# Binder design for an ArsR family transcriptional regulator

The target is a bacterial ArsR family transcriptional regulator.

Target sequence: MMSHEGELYRQHVRLSLLRCLVKAADYSLNDSILCDMLRAVRFSVTRDQVRGELYWLAEQGLLRIETYDTITVAVLTERGQDVAIGTASHPGIKRPSAR

Starting binder sequence: SIRRLRRFARNFIHAITEGIALSDETFREIKRFVISSLRRRYGGRNSPAYDLIRELEEIEDDYDDPENRERMARVMERTLEILTA

The two are predicted to dock like this:
């Protein structure tokens, strides 16, 4: 059974990934940049953990995955963009603050 | 593909514009992908990308050095220009 604190933390990581992606040109970034960006705002994540969350988000239809060699590229779908900015919600992702 | 090359160039410029401290691993991965993609599409000494590939090969994989970051950003901008010509 996953702890409540662990689930909330993962929900926060997921929102942060989507918010990084929505600000990027073409709504896409590779996993190494995303990991560097999350660490810059003080998330304690590894590249493997970031990749795992990206695959989970892809299973939810919020982004799609493209792979080149060892690089994983995430690209937001329209629904993923809506969740990132708060016009849609997803139970596994932290809700952005009002405004 | 051209889409992937354009994406990697734009992603690097985005990171620089946002002031993100990229790791050397990330810096090297992007550089190698762009070199490989330019060489595949624009191989040959008379290609429009010849000077870009040579400049990319000269840039050291040390992101902390502002000269390396700035040179890479300029090359990525020139790469985008070639892709839109």
């Amino acid at each position: 059974m996953m702890s409540h604190e662990g689930e909330l933390y993962r929900q926060h990581v997921r929102l942060s990934l989507l918010r990084c992606l929505v600000k990027a040109a073409d709504y896409s970034l590779n996993d190494s940049i995303l990991c560097d960006m999350l660490r810059a705002v003080r998330f304690s994540v590894t590249r493997d953990q970031v990749r795992g969350e990206l695959y989970w988000l892809a299973e939810q239809g919020l982004l799609r995955i493209e792979t080149y060699d060892t690089i994983t590229v995430a690209v937001l779908t329209e629904r993923g963009q809506d969740v990132a900015i708060g016009t849609a919600s997803h139970p596994g992702i932290k809700r952005p603050s009002a405004r | 593909s051209i889409r992937r090359l354009r994406r990697f160039a734009r992603n690097f410029i985005h990171a620089i514009t946002e002031g993100i401290a990229l790791s050397d691993e990330t810096f090297r991965e992007i550089k190698r992908f762009v070199i490989s993609s330019l060489r595949r599409r624009y191989g040959g000494r008379n290609s429009p990308a010849y000077d870009l590939i040579r400049e990319l090969e000269e840039i050291e994989d040390d992101y902390d050095d502002p000269e390396n970051r700035e040179r890479m950003a300029r090359v990525m901008e020139r790469t985008l220009e070639i892709l839109t010509a």

None of these binders has been made or assayed; all structures and binding effects are computed predictions.

Design 1. In the starting binder, the first template, arginine 7 changes to lysine and glutamate 29 to alanine. Arg7 hydrogen-bonds to target Ser28 and forms a salt bridge with Glu66; Glu29 does likewise with target Ser32 and Arg47. The resulting complex is likely far looser than the template's. No reliable bound position emerges, perhaps because polar anchors on two helices are disturbed together.

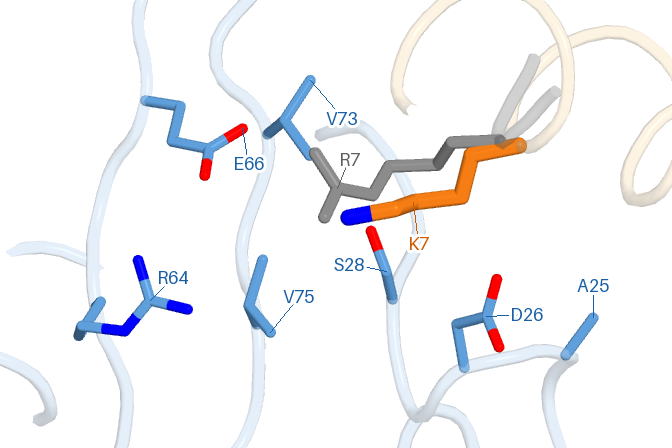
Arginine 7 to lysine near target Ser28 and Glu66, with the old side chain gray, the new one orange and target residues blue. Here and below, any dashes link polar atoms that lie close in one sampled model; the discussion ignores those that don't recur across predictions.

Design 2. Phenylalanine 8, which rests on target Ile71 and Val73, changes to aspartate, and serine 36, which has no steady contact, to arginine. Relative to the template, the predicted interaction is much weaker. The binder cannot be placed with confidence. Putting a charge against a hydrophobic patch is a plausible cause.

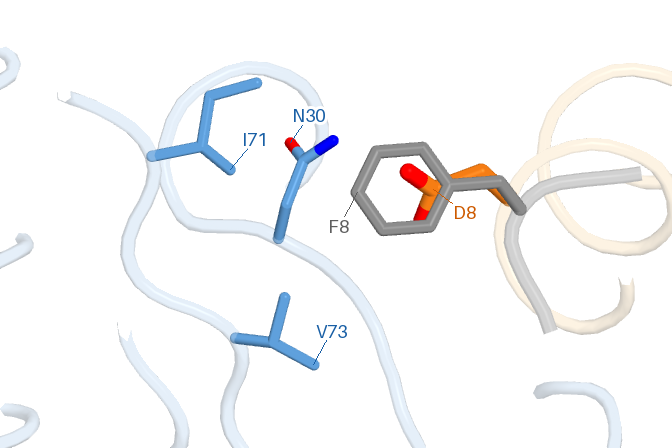
Phenylalanine 8 to aspartate beside target Asn30, Ile71 and Val73.

Design 3. Arginine 4 changes to glutamine, leucine 22 to arginine and glutamate 29 to tryptophan. Arg4 grazes target Tyr68, loop residue Leu22 lies against target Ile33 and Asp36, and Glu29 bonds to target Ser32 and Arg47. As a result, predicted affinity falls sharply. The binding geometry is uncertain, but losing either a hydrophobic contact or a salt bridge could contribute.

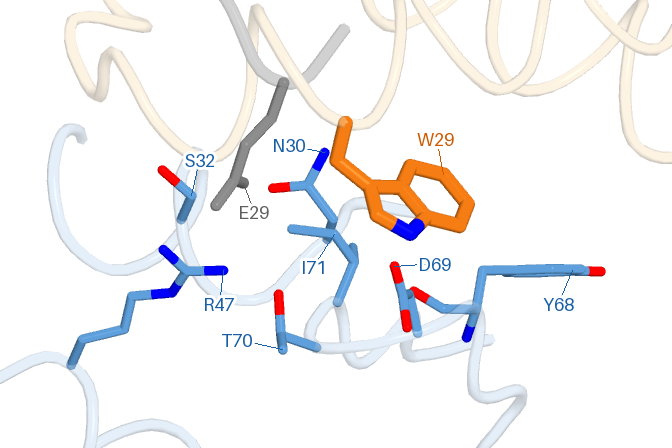
Glutamate 29 to tryptophan near target Ser32, Arg47 and Ile71.

Design 4. Arginine 32, in the second helix and without a lasting target contact, changes to asparagine. Following this change, the target is expected to be bound better, and this design becomes the template. Asn32 makes no steady contact either. Binder Arg7 gains a salt bridge to target Asp26, but the local contacts do not explain the improvement.

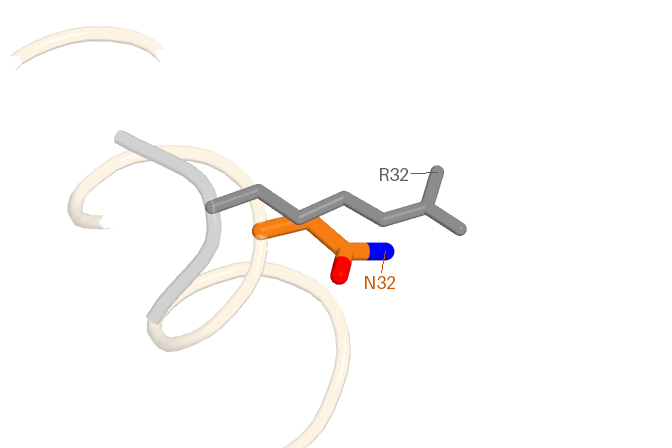
Arginine 32 to asparagine, with no target residue close enough to draw.

Design 5. Isoleucine 30 changes to phenylalanine, phenylalanine 33 to leucine and arginine 40 to phenylalanine. Ile30 meets target Ile33, Phe33 covers target Tyr68 and Ile71, and Arg40 has no steady partner. This variant's affinity is estimated to be lower than the template's. Phe30 reaches target Asn30 as well as Ile33, Leu33 keeps only Tyr68, and Phe40 stays unengaged. Poorer packing against target Ile71 may be part of the cost.

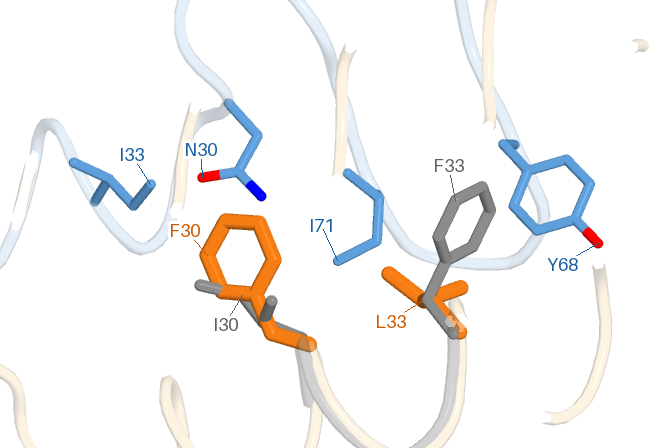
Phenylalanine 33 to leucine and isoleucine 30 to phenylalanine, with target Asn30, Ile33, Tyr68 and Ile71.

Design 6. Glutamate 25, early in the second helix and just brushing target Arg47, changes to tyrosine. In the prediction, this seems to hurt binding. Tyr25 hydrogen-bonds to Arg47, but a neutral hydroxyl probably does not replace the attraction between an acid and that positive side chain.

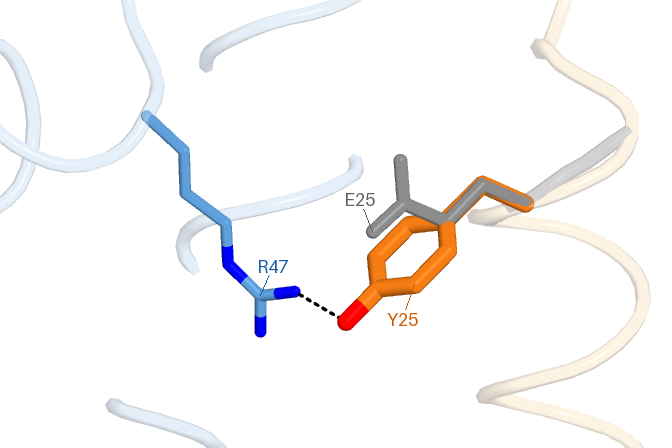
Glutamate 25 to tyrosine beside target Arg47.

Design 7. Arginine 7 changes to valine and leucine 22 to threonine. Arg7 engages target Asp26, Ser28 and Glu66, while Leu22 sits on target Ile33 and Asp36. The modelled complex is much looser than the template's. Val7 packs against target Val73 but cannot make the polar bonds, and Thr22 only skims target Asp36. New hydrogen bonds from binder Asn11 and a salt bridge from binder Arg10 apparently do not compensate.

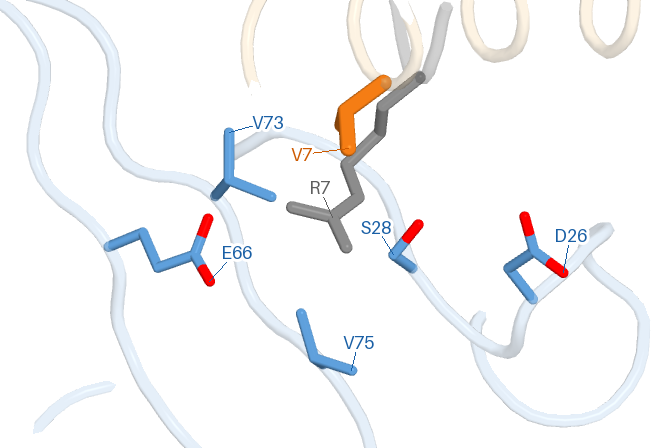
Arginine 7 to valine near target Asp26, Ser28, Glu66 and Val73.

Design 8. Arginine 7, with those same partners, changes to lysine, and histidine 14, which leans on target Lys23 and Ala24, to glutamate. Together they make the computed interaction weaker than the template's. Lys7 keeps only the bridge to target Glu66, and Glu14 shifts to target Ala25, bonding to its backbone. Lysine's more limited hydrogen bonding and the displaced packing at position 14 could each matter.

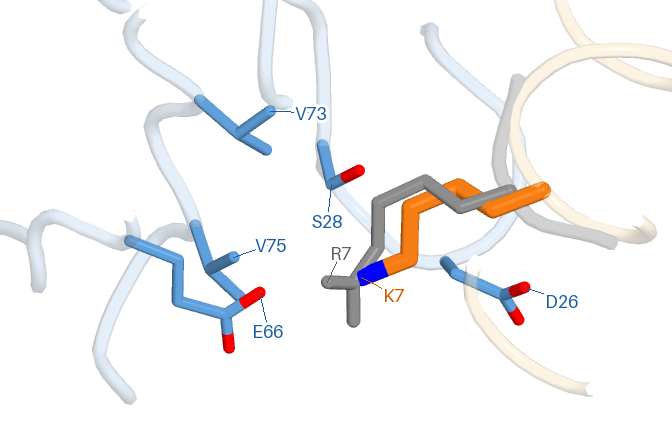
Arginine 7 to lysine among target Asp26, Ser28 and Glu66.

Design 9. Phenylalanine 12, with no steady contact, changes to tyrosine, and phenylalanine 33, on target Tyr68 and Ile71, to isoleucine. Predicted affinity increases, and both changes enter the template. Tyr12 lightly touches target Ile33, while the binder's own Ile33 retains both partners, unlike the earlier leucine. Binder His14 also gains target Leu29, and binder Glu25 bridges to target Arg47. Isoleucine's branching may suit this patch, though neither change is tested alone.

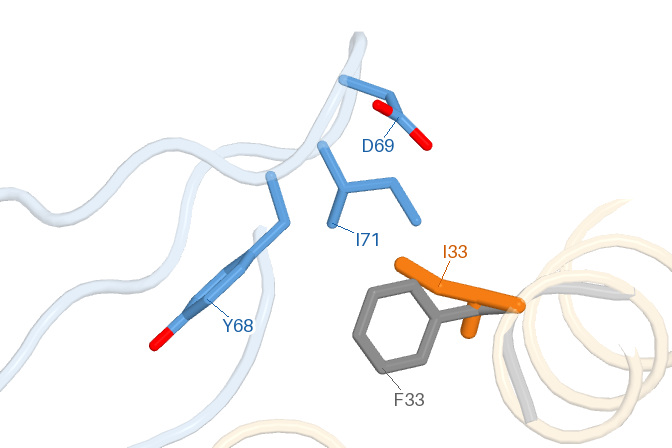
Phenylalanine 33 to isoleucine with target Tyr68, Asp69 and Ile71.

Design 10. Phenylalanine 8 changes to tyrosine, alanine 15 to glutamate and isoleucine 20 to glutamate. Phe8 nestles among target Asn30, Tyr68, Ile71 and Val73, Ala15 has no regular partner, and loop residue Ile20 contacts target Met37. The estimated affinity is far below the template's. Tyr8 hydrogen-bonds to Asn30 but loses Tyr68 and Val73, Glu15 lies against target Leu29, and Glu20 hardly reaches Met37. All three bring polar groups to largely hydrophobic surface, which is probably unfavorable.

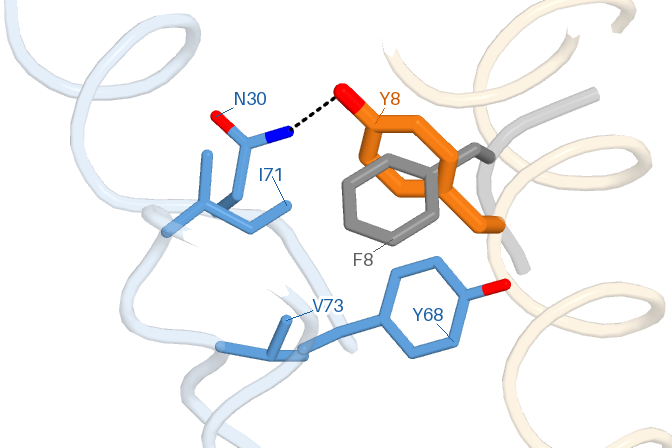
Phenylalanine 8 to tyrosine among target Asn30, Tyr68, Ile71 and Val73.

Design 11. Arginine 4 changes to glutamine and threonine 26 to valine. Arg4 lies on target Tyr68; Thr26 touches target Ile33 and hydrogen-bonds to Asp36 and the Ser32 backbone. The pair seems to hurt predicted binding badly. Gln4 keeps Tyr68 and adds a hydrogen bond to target Glu66, whereas Val26 merely presses against Ser32 and Asp36. Valine resembles threonine in shape, so the missing hydroxyl is a likely contributor.

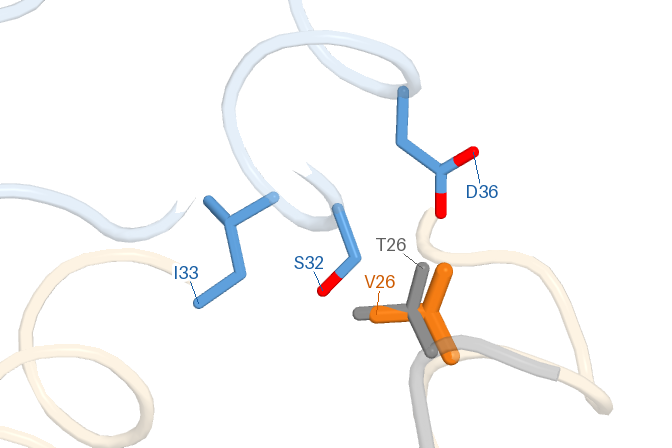
Threonine 26 to valine beside target Ser32, Ile33 and Asp36.

Design 12. Arginine 4, on target Tyr68, changes to asparagine, and arginine 7 to lysine. Here Arg7 bonds to target Ser28, Glu66 and Tyr68, rests on Val73 and sits near the like-charged Arg64. The complex is predicted to be looser than the template's. Asn4 still touches Tyr68, but Lys7 again holds only Glu66, suggesting that charge alone does not replace arginine's broad, flat end group.

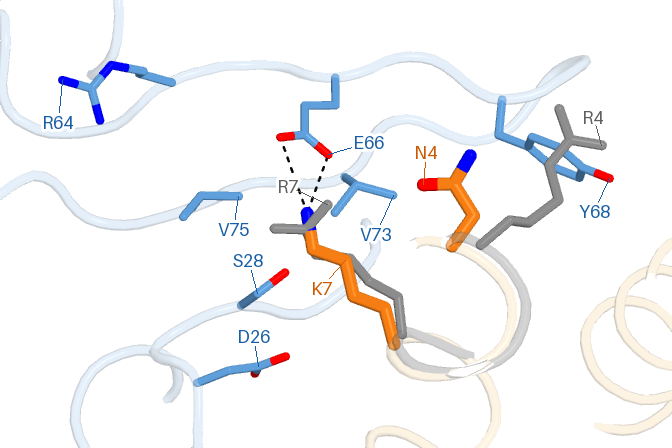
Arginine 7 to lysine and arginine 4 to asparagine, with target Ser28, Glu66 and Tyr68.

Design 13. Asparagine 11 changes to glutamine and histidine 14 to tryptophan, both in the first helix. Asn11 touches target Leu29 and bonds to Asn30; His14 contacts target Lys23, Ala24 and Leu29. The modelled interaction is stronger than the template's, and both changes are carried forward. Gln11 adds hydrogen bonds to target Ser28 and the Asn30 backbone. Trp14 adds packing with target Met37 and a bond to the Lys23 backbone. Both larger side chains seem to extend their reach while keeping the old contacts.

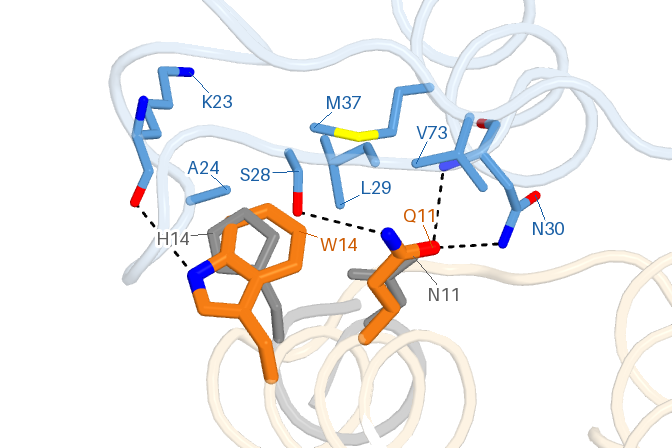
Histidine 14 to tryptophan and asparagine 11 to glutamine, with target Lys23, Ser28, Leu29, Asn30 and Met37.

Design 14. Tryptophan 14, spanning target Lys23, Ala24, Leu29 and Met37, changes to valine. Following this change, the target is expected to be bound far worse than by the template. Val14 makes only glancing contact with target Ala24, Ala25 and Leu29. It is probably too small to cover the site, and its side chain cannot donate the hydrogen bond.

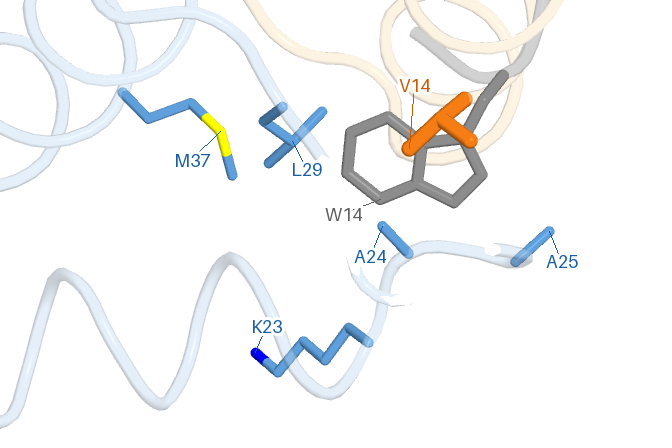
Tryptophan 14 to valine near target Lys23, Ala24, Leu29 and Met37.

Design 15. Glutamine 11, bonded to target Ser28 and Asn30, changes to leucine, and glutamate 29, bonded to target Ser32 and Arg47, to tyrosine. This variant's affinity is estimated to be much lower than the template's. Leu11 only grazes the target. Tyr29 hydrogen-bonds to Arg47 and touches target Ile71, but the salt bridge is gone, and binder Leu11's neighbor on the helix, Phe8, loses some packing. The discarded polar bonds likely matter, though the two effects cannot be separated.

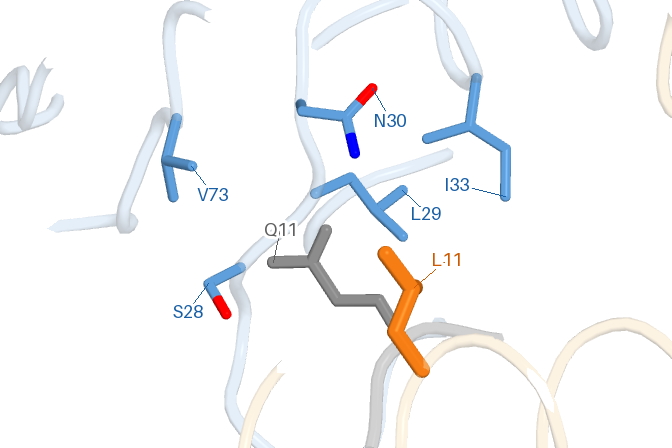
Glutamine 11 to leucine beside target Ser28, Leu29 and Asn30.

Design 16. Arginine 3 changes to proline, phenylalanine 8 to leucine and serine 36 to arginine. Arg3 bridges to target Glu66, Phe8 contacts target Asn30, Tyr68, Ile71 and Val73, and Ser36 scarcely reaches target Asp69. The combination seems to help predicted binding and becomes the template. Pro3 has no steady contact, but binder Arg4 takes up a bridge to Glu66. Leu8 keeps Tyr68 and Ile71, and Arg36 forms a salt bridge with Asp69. That pairing may help, and since design 2 also carries Arg36, its loss more plausibly comes from Asp8.

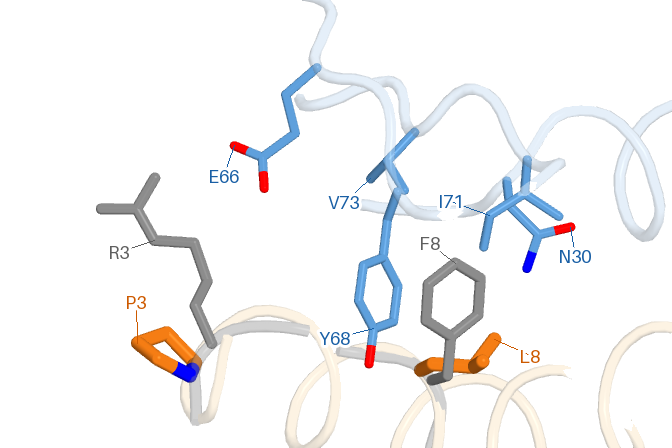
Phenylalanine 8 to leucine and arginine 3 to proline, with target Glu66, Tyr68 and Ile71.

Design 16 is the best overall, with a confidently modelled interface and predicted binding far better than the starting binder's. It carries Pro3, Leu8, Gln11, Tyr12, Trp14, Asn32, Ile33 and Arg36.

Final binder sequence: SIPRLRRLARQYIWAITEGIALSDETFREIKNIVIRSLRRRYGGRNSPAYDLIRELEEIEDDYDDPENRERMARVMERTLEILTA

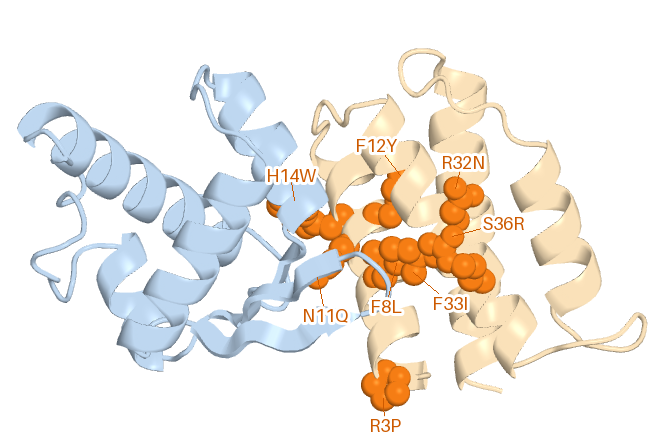
The final complex, with the target pale blue, the binder pale orange and side chains that differ from the start as orange spheres.

On the binder's first helix, the predictions favor tryptophan at 14, covering target Lys23, Ala24, Leu29 and Met37, and glutamine at 11, bonding to target Ser28 and Asn30. They also favor a nonpolar residue at 8 against target Tyr68 and Ile71, and arginines at 4 and 7 facing target Glu66. In the loop, they favor hydrophobic residues at 20 and 22, on target Met37 and Ile33 respectively.

On the second helix, they favor threonine at 26 for target Ser32 and Asp36, acids at 25 and 29 near target Arg47, isoleucines at 30 and 33 for hydrophobic packing, and arginine at 36 opposite target Asp69.

They disfavor polar or charged groups at 8, 20 and 22, lysine or valine at 7, a small residue at 14, and removal of the polar groups at 11 and 26 or the charges at 25 and 29. Only positions 14, 25 and 32 are varied alone, so the other preferences are inferred from combined changes.